Researcher: The site on the twitching motility protein PilT from Anaerofustis mixes nonpolar side chains and glycines with charged and polar groups. How does a nanobody cover such a surface without leaving gaps, crowding it or cutting polar atoms off from water?

The target sequence, possibly a single domain of the protein, is: MVKIIGGAEGTGKTKRLIDLANNENKETKGLQVYIDSSLNHSREVMTQIRFINTSEFHIASSEMFFGFLCGLIAGNYDITKIYIDDILSIINAKHLETAIAFLDQLEAFTKEYECDITLTLGARDEDELNLLKKYEYQEA

The starting nanobody (VHH) is: EVQLVESGGGLVQPGRSLTLSCAASGFTVRNNLMGWYRQAPGKQRELVAAILRELIFYADSVKGRFTISRDNAKNSIYLQMNSLRPEDTALYYCAALVLDLIESYWGQGTQVTVSS

Backbone model:
């Protein structure tokens, strides 16, 4: 299942994602992975959670990022939770509507591999919020 | 135990070609994210090309001139560099993100110098 933490830039999405990851780690069996496009928050994530900086390897398209997620799971079938900060920045998408097919692809990924994904993104108006209604969405 | 060893660098004239090789040990190149990076004096290190299974990325500055490839039997990746320019002069690194360890590894680098 894909869960979305939404809100405008500066509304605390990243902090809420980090807090969620750290709190769920206490009760979660299996390996947890936290994915970000920078190292700015790496020290705030618990050491038991694997932190990945996508910019280090220039993972900057939805195709490359999906291949990366598939390879990650193939190497680590103990991964049960993935946290993704600022998905639009990671896949270099400027607008939410261009990323909806990718979010659908992530939903299918979570069912196939039994791995939950919680991600942050910004929905900036009601039209964008309507695009997200089929996902579990929470405002930050 | 994980090692990446680059070879094939050297001094070449502009317009010429070089092939860089990177031999990996301690993991298989087939299923991991592999890349070539370069760092010119006074500049930040930049990604040149990356490969993950069938997916390949090239930096805009090298598209059409450079080709990354993988030989699974030799557990190696290569960078074929054609039409070399002086601005391609840099220390070239092989790097891997080993996905089952979730850890990145870097080689020591091989120097490429393009000068007339």
């Amino acid at each position: 299942m894909v869960k979305i933490i939404g809100g405008a830039e500066g509304t605390g999405k990243t902090k809420r994602l980090i807090d969620l990851a750290n709190n769920e780690n206490k009760e979660t069996k299996g390996l947890q992975v936290y994915i970000d496009s920078s190292l700015n928050h790496s020290r705030e994530v618990m050491t038991q959670i694997r932190f990945i900086n996508t910019s280090e390897f220039h993972i900057a398209s939805s195709e490359m990022f999906f291949g990366f997620l598939c390879g990650l799971i193939a190497g680590n079938y103990d991964i049960t939770k993935i946290y993704i900060d600022d998905i639009l920045s990671i896949i270099n998408a400027k607008h939410l509507e261009t990323a909806i097919a990718f979010l659908d692809q992530l939903e299918a990924f979570t069912k196939e591999y039994e791995c939950d994904i919680t991600l942050t993104l910004g929905a900036r108006d009601e039209d964008e919020l309507n695009l997200l209604k089929k996902y579990e969405y929470q405002e930050a | 135990e994980v090692q990446l060893v680059e070879s094939g660098g050297g001094l070449v004239q502009p317009g010429r070609s070089l092939t860089l090789s990177c031999a990996a040990s301690g993991f298989t190149v087939r299923n991991n994210l592999m890349g070539w990076y370069r760092q010119a004096p006074g500049k930040q290190r930049e990604l040149v090309a990356a490969i993950l299974r069938e997916l390949i990325f090239y930096a805009d500055s090298v598209k059409g001139r450079f080709t990354i490839s993988r030989d699974n039997a030799k557990n190696s990746i290569y960078l074929q560099m054609n039409s070399l320019r002086p601005e391609d002069t840099a220390l070239y690194y092989c790097a891997a993100l080993v996905l089952d360890l979730i850890e990145s590894y870097w080689g020591q680098g091989t120097q490429v110098t393009v000068s007339s």

Modeller: Every structure and effect on binding discussed here is inferred by computation, not measured. Numbering is sequential along each chain and follows no antibody scheme.

At the start, the binder's CDR3 lies against target residues including I52, F57, F68, L72 and N76. CDR2 meets the target helix around M64 and G67, while CDR1 and part of the framework cover the target from E56 to I59. Each variant is compared with the incumbent, the best design so far.

Researcher: What does the mutation L99I do in the binder's CDR3?

Modeller: It is predicted to impair binding. L99 rests against target F68, G71 and L72, and its backbone forms a hydrogen bond with target N76. With isoleucine, the nanobody cannot be placed reliably. The side chains are the same size, so moving the branch next to the backbone probably spoils the fit. Leucine stays.

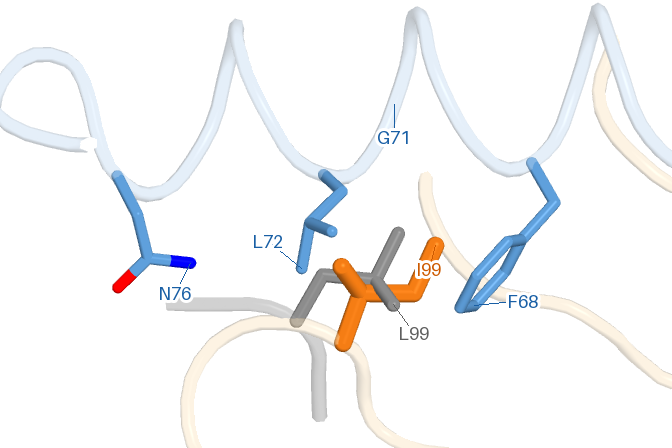
L99I near target F68, G71, L72 and N76, with the old side chain in gray, the new one in orange and target residues in blue. Dashes in these pictures mark polar contacts in a single prediction; the text follows the consensus of the predictions, so the two can differ.

Researcher: How about L33M, in CDR1?

Modeller: Predicted binding is about the same. L33 touches target F57 and I59, whereas methionine touches I59 and M64. The longer, more flexible chain seems to trade one nonpolar contact for another of similar value, and the starting design remains the incumbent.

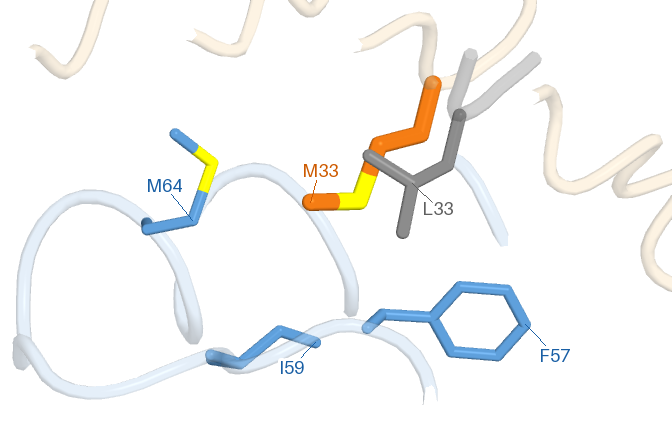
L33M shown with target F57, I59 and M64.

Researcher: Back in CDR3, what comes of L99Y?

Modeller: That variant is predicted to bind worse and is set aside. Leucine's contacts with target F68, G71 and L72 give way to an uncertain binding arrangement. Tyrosine adds both a ring and a hydroxyl, and this variant alone cannot say which is the trouble.

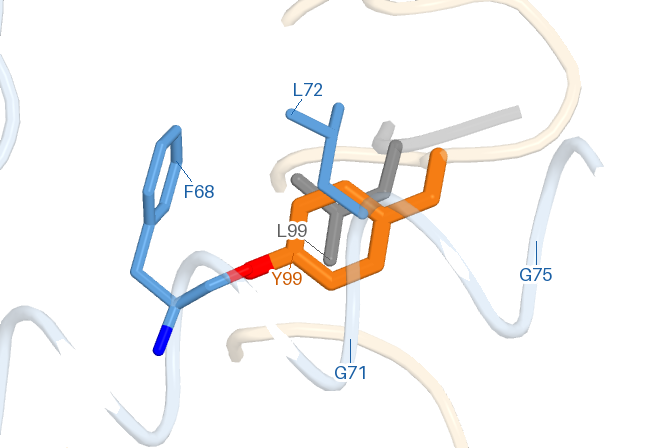
L99Y beside target F68, G71, L72 and G75.

Researcher: And L99F?

Modeller: This is a better predicted binder, and it becomes the incumbent. F99 keeps the packing against target F68, G71 and L72 and the backbone hydrogen bond to N76. Since the partners are unchanged, the gain may lie in how fully it covers them: glycine has no side chain, so G71 leaves room for a flat ring against the helix. The comparison also suggests that tyrosine's difficulty is its hydroxyl, which adds length and is costly to bury without a partner.

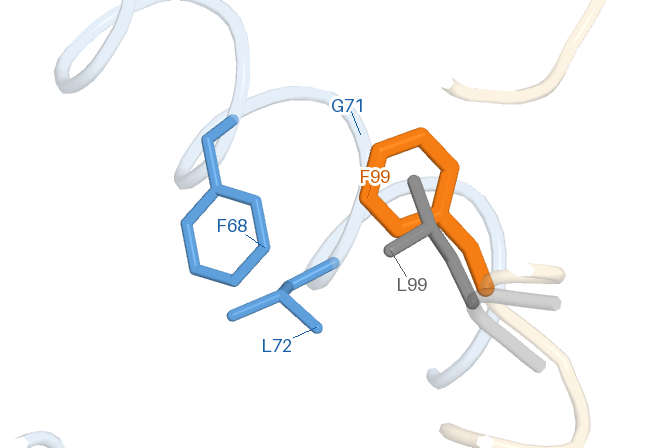
L99F with target F68, G71 and L72.

Researcher: With F99 in place, what is the effect of L52N in the binder's CDR2?

Modeller: It is predicted to bind worse, so leucine is retained. In the incumbent, L52 lies against target M64, G67 and F68; the variant has no dependable placement. Asparagine is close to leucine in size, but its amide would probably give up water here with little in return.

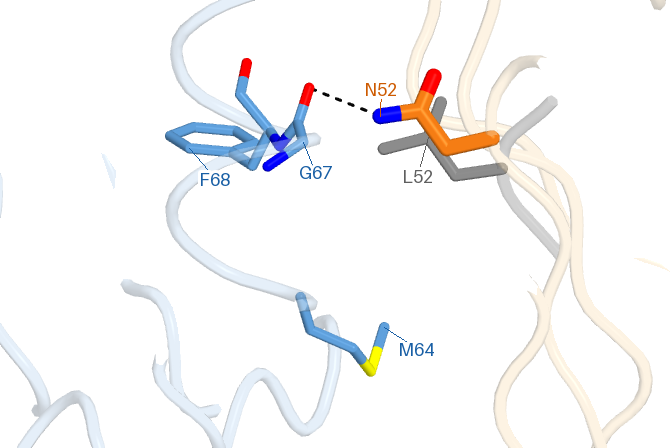
L52N near target M64, G67 and F68.

Researcher: What happens with A96I, at the base of CDR3?

Modeller: The variant is a far poorer predicted binder and is dropped. A96 only grazes target F57, and with isoleucine no convincing complex emerges. A light contact need not mean spare room. The branched side chain may crowd the target or disturb the base of the loop.

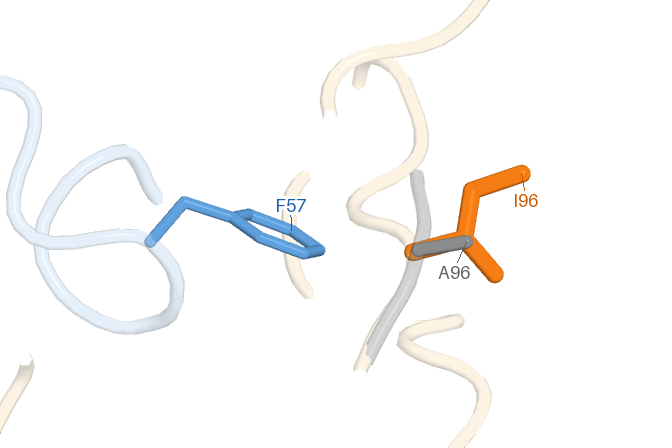
A96I near target F57, with the variant overlaid on the earlier design's pose.

Researcher: How does L52F fare?

Modeller: Predicted binding is worse, and the incumbent stands. Leucine's fit against target M64, G67 and F68 is replaced by no clear binding mode. Phenylalanine is also nonpolar, so that property alone appears insufficient here. The ring may be too broad or rigid for the space.

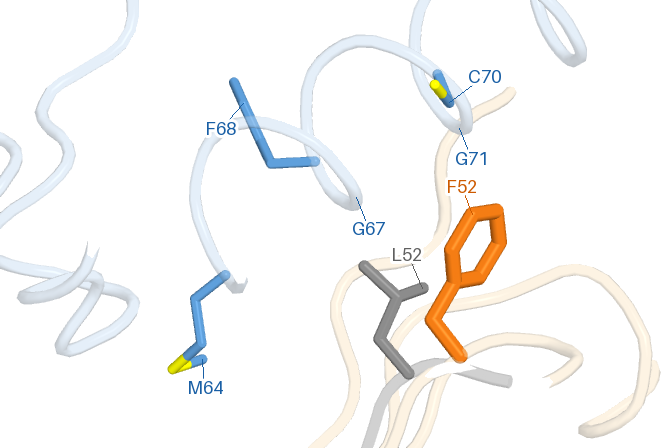
L52F among target M64, G67, F68, C70 and G71.

Researcher: What about L33K in CDR1?

Modeller: It is predicted to impair binding severely, so L33 stays. That leucine contacts target F57 in the incumbent, while the lysine variant cannot be positioned with confidence. Methionine is tolerated and is also long and flexible, which makes a positive charge in nonpolar surroundings the likely problem.

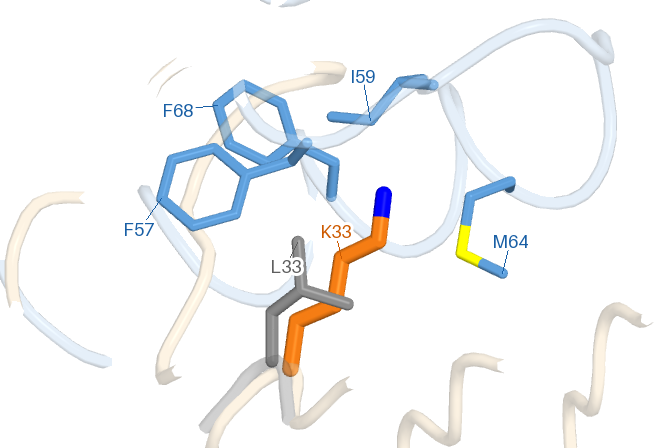
L33K with target F57, I59, M64 and F68, the variant superimposed on the earlier design's pose.

Researcher: What does F99A do?

Modeller: It is predicted to bind far worse and is not kept. The ring's contacts with target F68, G71 and L72 have no reliably modelled replacement. Alanine could in principle still make the backbone hydrogen bond to target N76, but its methyl group probably covers too little of the patch.

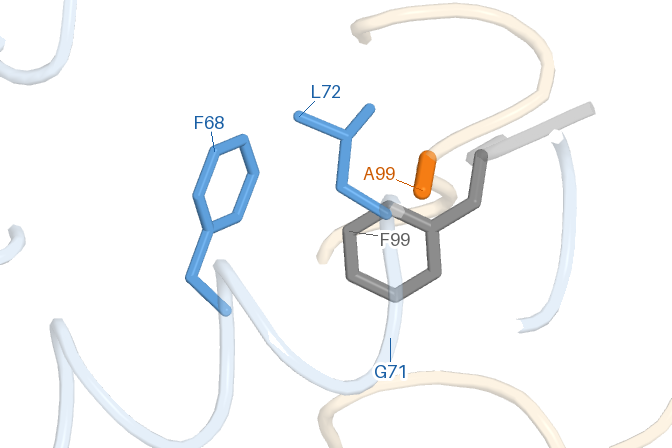
F99A beside target F68, G71 and L72.

Researcher: And F99N?

Modeller: This too is a far poorer predicted binder, with no settled position on the target, and F99 remains. Asparagine's amide is flat, but it is small and strongly polar, presumably a poor substitute for a ring between target F68 and L72.

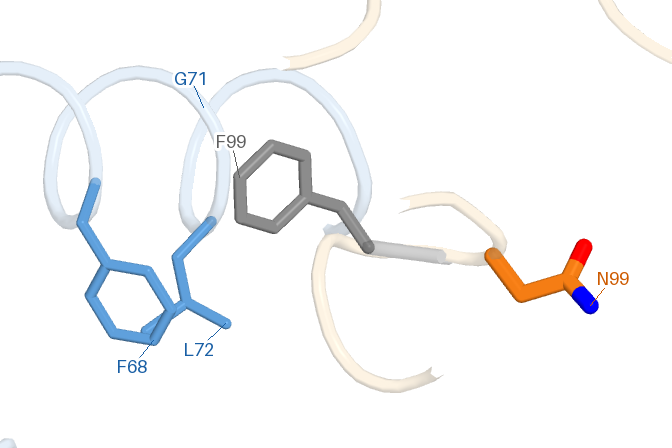
F99N shown with target F68, G71 and L72.

Researcher: Returning to CDR2, how does L52W compare?

Modeller: It is predicted to bind much worse, and leucine again stays. Where L52 meets target M64, G67 and F68, tryptophan yields no trustworthy arrangement. The loss is greater than with phenylalanine, as a size limit would imply. Together with asparagine, this suggests a place for a nonpolar side chain of moderate bulk.

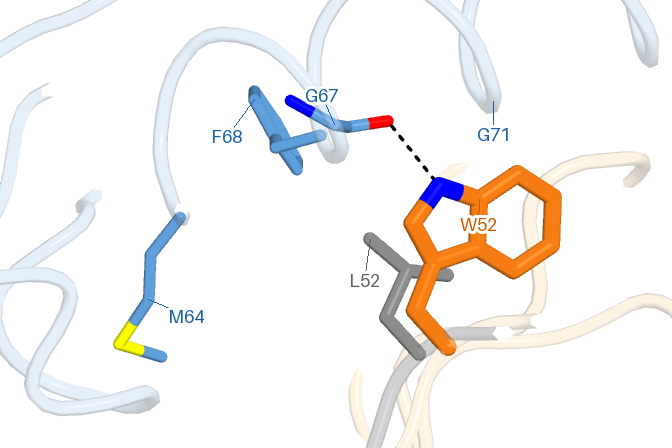
L52W near target M64, G67, F68 and G71.

Researcher: What follows from F99G?

Modeller: Binding is predicted to be far worse, leaving the incumbent unchanged. The complex is too uncertain for contacts to be read. Glycine removes the whole side chain that meets target F68, G71 and L72, and it may also loosen the backbone that bonds to target N76.

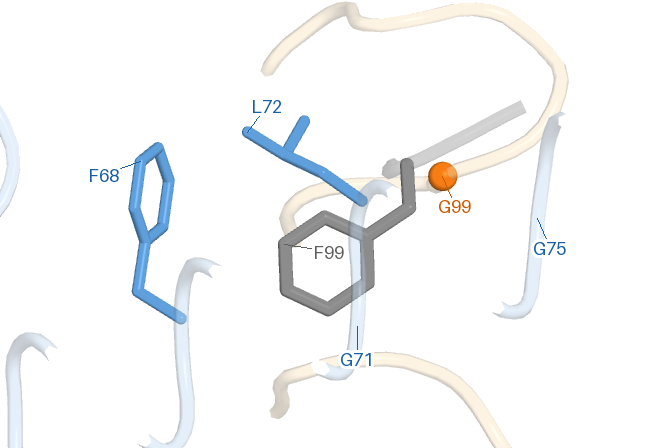
F99G with target F68, G71, L72 and G75.

Researcher: And from F99Q?

Modeller: The mutation is predicted to impair binding greatly and is discarded. Glutamine reaches farther than asparagine, yet gives no credible fit in place of the ring's contacts with target F68, G71 and L72. Across these variants, position 99 seems to need nonpolar surface, enough of it, and a suitable shape.

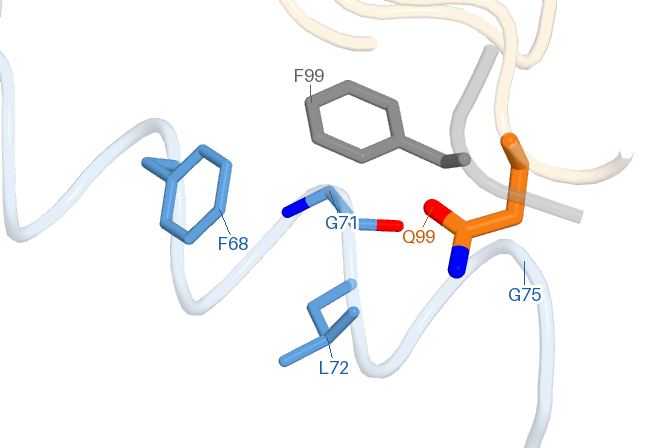
F99Q beside target F68, G71, L72 and G75.

Researcher: Next door in CDR3, what does D100E do?

Modeller: It is predicted to improve binding, so the incumbent now carries E100 with F99. D100 sits against target G75, whereas E100 only brushes G75 and N76. These contacts do not explain the gain. Glutamate's extra methylene might let the same negative charge stay better exposed to water.

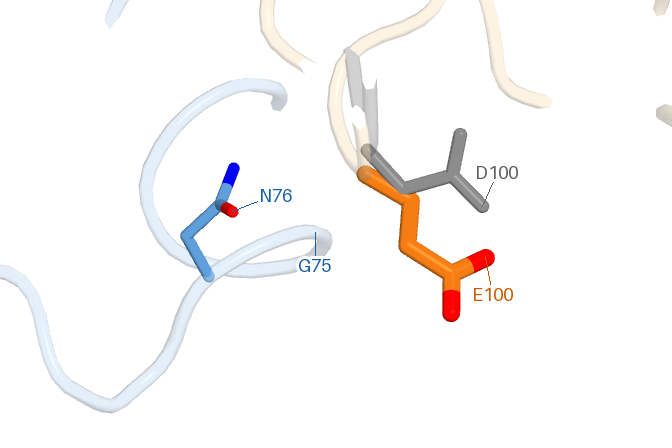
D100E near target G75 and N76.

Researcher: What about L97F, in the same loop?

Modeller: This variant is predicted to bind far better and takes over as the incumbent. L97 contacts target F57 and F68; F97 keeps both and also reaches target I52. Elsewhere, binder L33 gains a contact with target F68. The larger ring plausibly fills space beside the target's aromatic side chains and helps the neighbouring surfaces settle together.

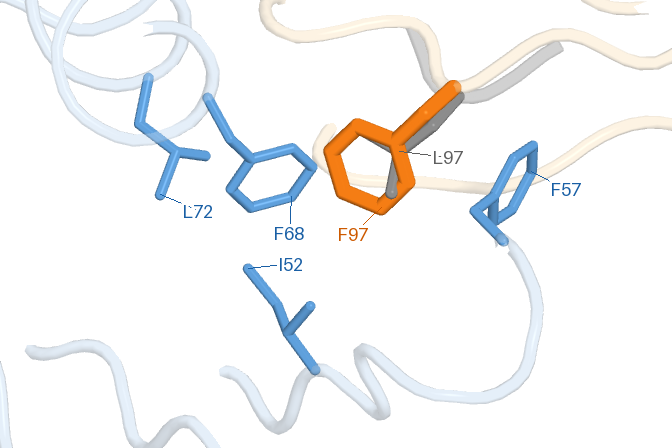
L97F among target I52, F57, F68 and L72.

Researcher: On that background, how does A96W fare?

Modeller: It is a much poorer predicted binder, so alanine is kept. A96 still makes only glancing contact with target F57, and the tryptophan variant has no reliable bound structure. With both isoleucine and tryptophan disfavored, lack of room is the simplest inference.

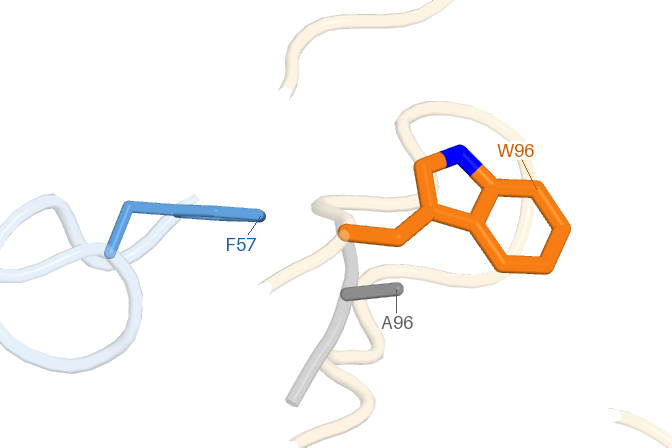
A96W shown with target F57.

Researcher: The binder has its own F57, in CDR2. What is the effect of F57L there?

Modeller: Predicted binding is essentially unchanged, and the mutation is not carried forward. The binder's ring lies against target E63 and M64, while leucine only skims H58 and M64. Binder L52 and L55 both gain contact with target M64, which may make up for the smaller side chain.

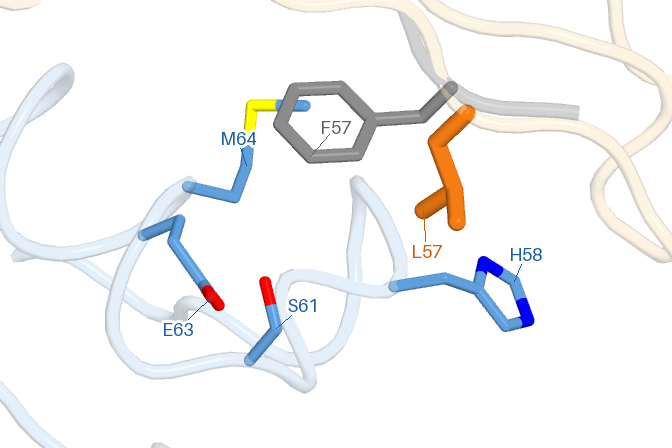
Binder F57L near target H58, S61, E63 and M64.

Researcher: And E100Q in CDR3?

Modeller: It is predicted to bind about as well as the incumbent, which keeps E100. Glutamine rests against target G75, where glutamate lightly touches G75 and N76. The negative charge therefore looks dispensable, and glutamate's advantage over aspartate may have more to do with length.

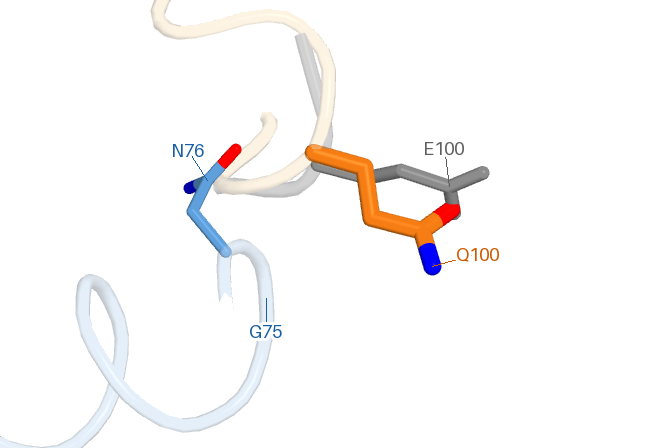
E100Q beside target G75 and N76.

Researcher: Which design is best overall?

Modeller: The one carrying L97F, L99F and D100E. It is predicted to bind far better than the start, and its interface is modelled with confidence.

Its sequence is: EVQLVESGGGLVQPGRSLTLSCAASGFTVRNNLMGWYRQAPGKQRELVAAILRELIFYADSVKGRFTISRDNAKNSIYLQMNSLRPEDTALYYCAAFVFELIESYWGQGTQVTVSS

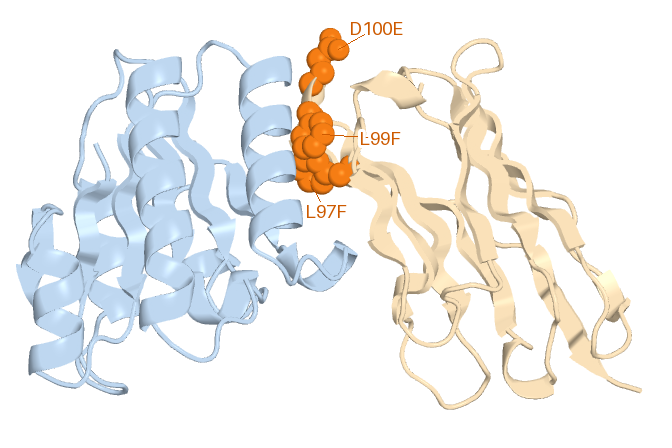
The whole final complex, with the target in pale blue, the binder in pale orange and the side chains that differ from the start as orange spheres.

Researcher: So what does this target want from a binder?

Modeller: The predictions favor phenylalanine at both 97 and 99 in CDR3. F97 covers target I52, F57 and F68, while F99 covers target F68, G71 and L72 and bonds through its backbone to N76. Alongside them, the predictions favor leucine at binder position 52, leucine or methionine at 33, and a small residue, alanine, at 96. Binder position 100 accepts glutamate or glutamine, and binder position 57 phenylalanine or leucine.

Hydrogen bonds complete the modelled interface: binder Y37 to the backbone of target F57, the backbone of binder L101 to target R50, and binder S104 and W106 to target E56. No variant tests how much these contribute.

The predictions argue against tiny, polar or beta-branched residues at binder position 99, tyrosine included, against an amide or an aromatic ring at 52, against lysine at 33, and against bulk at 96. They favor nonpolar side chains sized to each position, since the same change from leucine to phenylalanine is predicted to improve binding at 97 and 99 and to impair it at 52.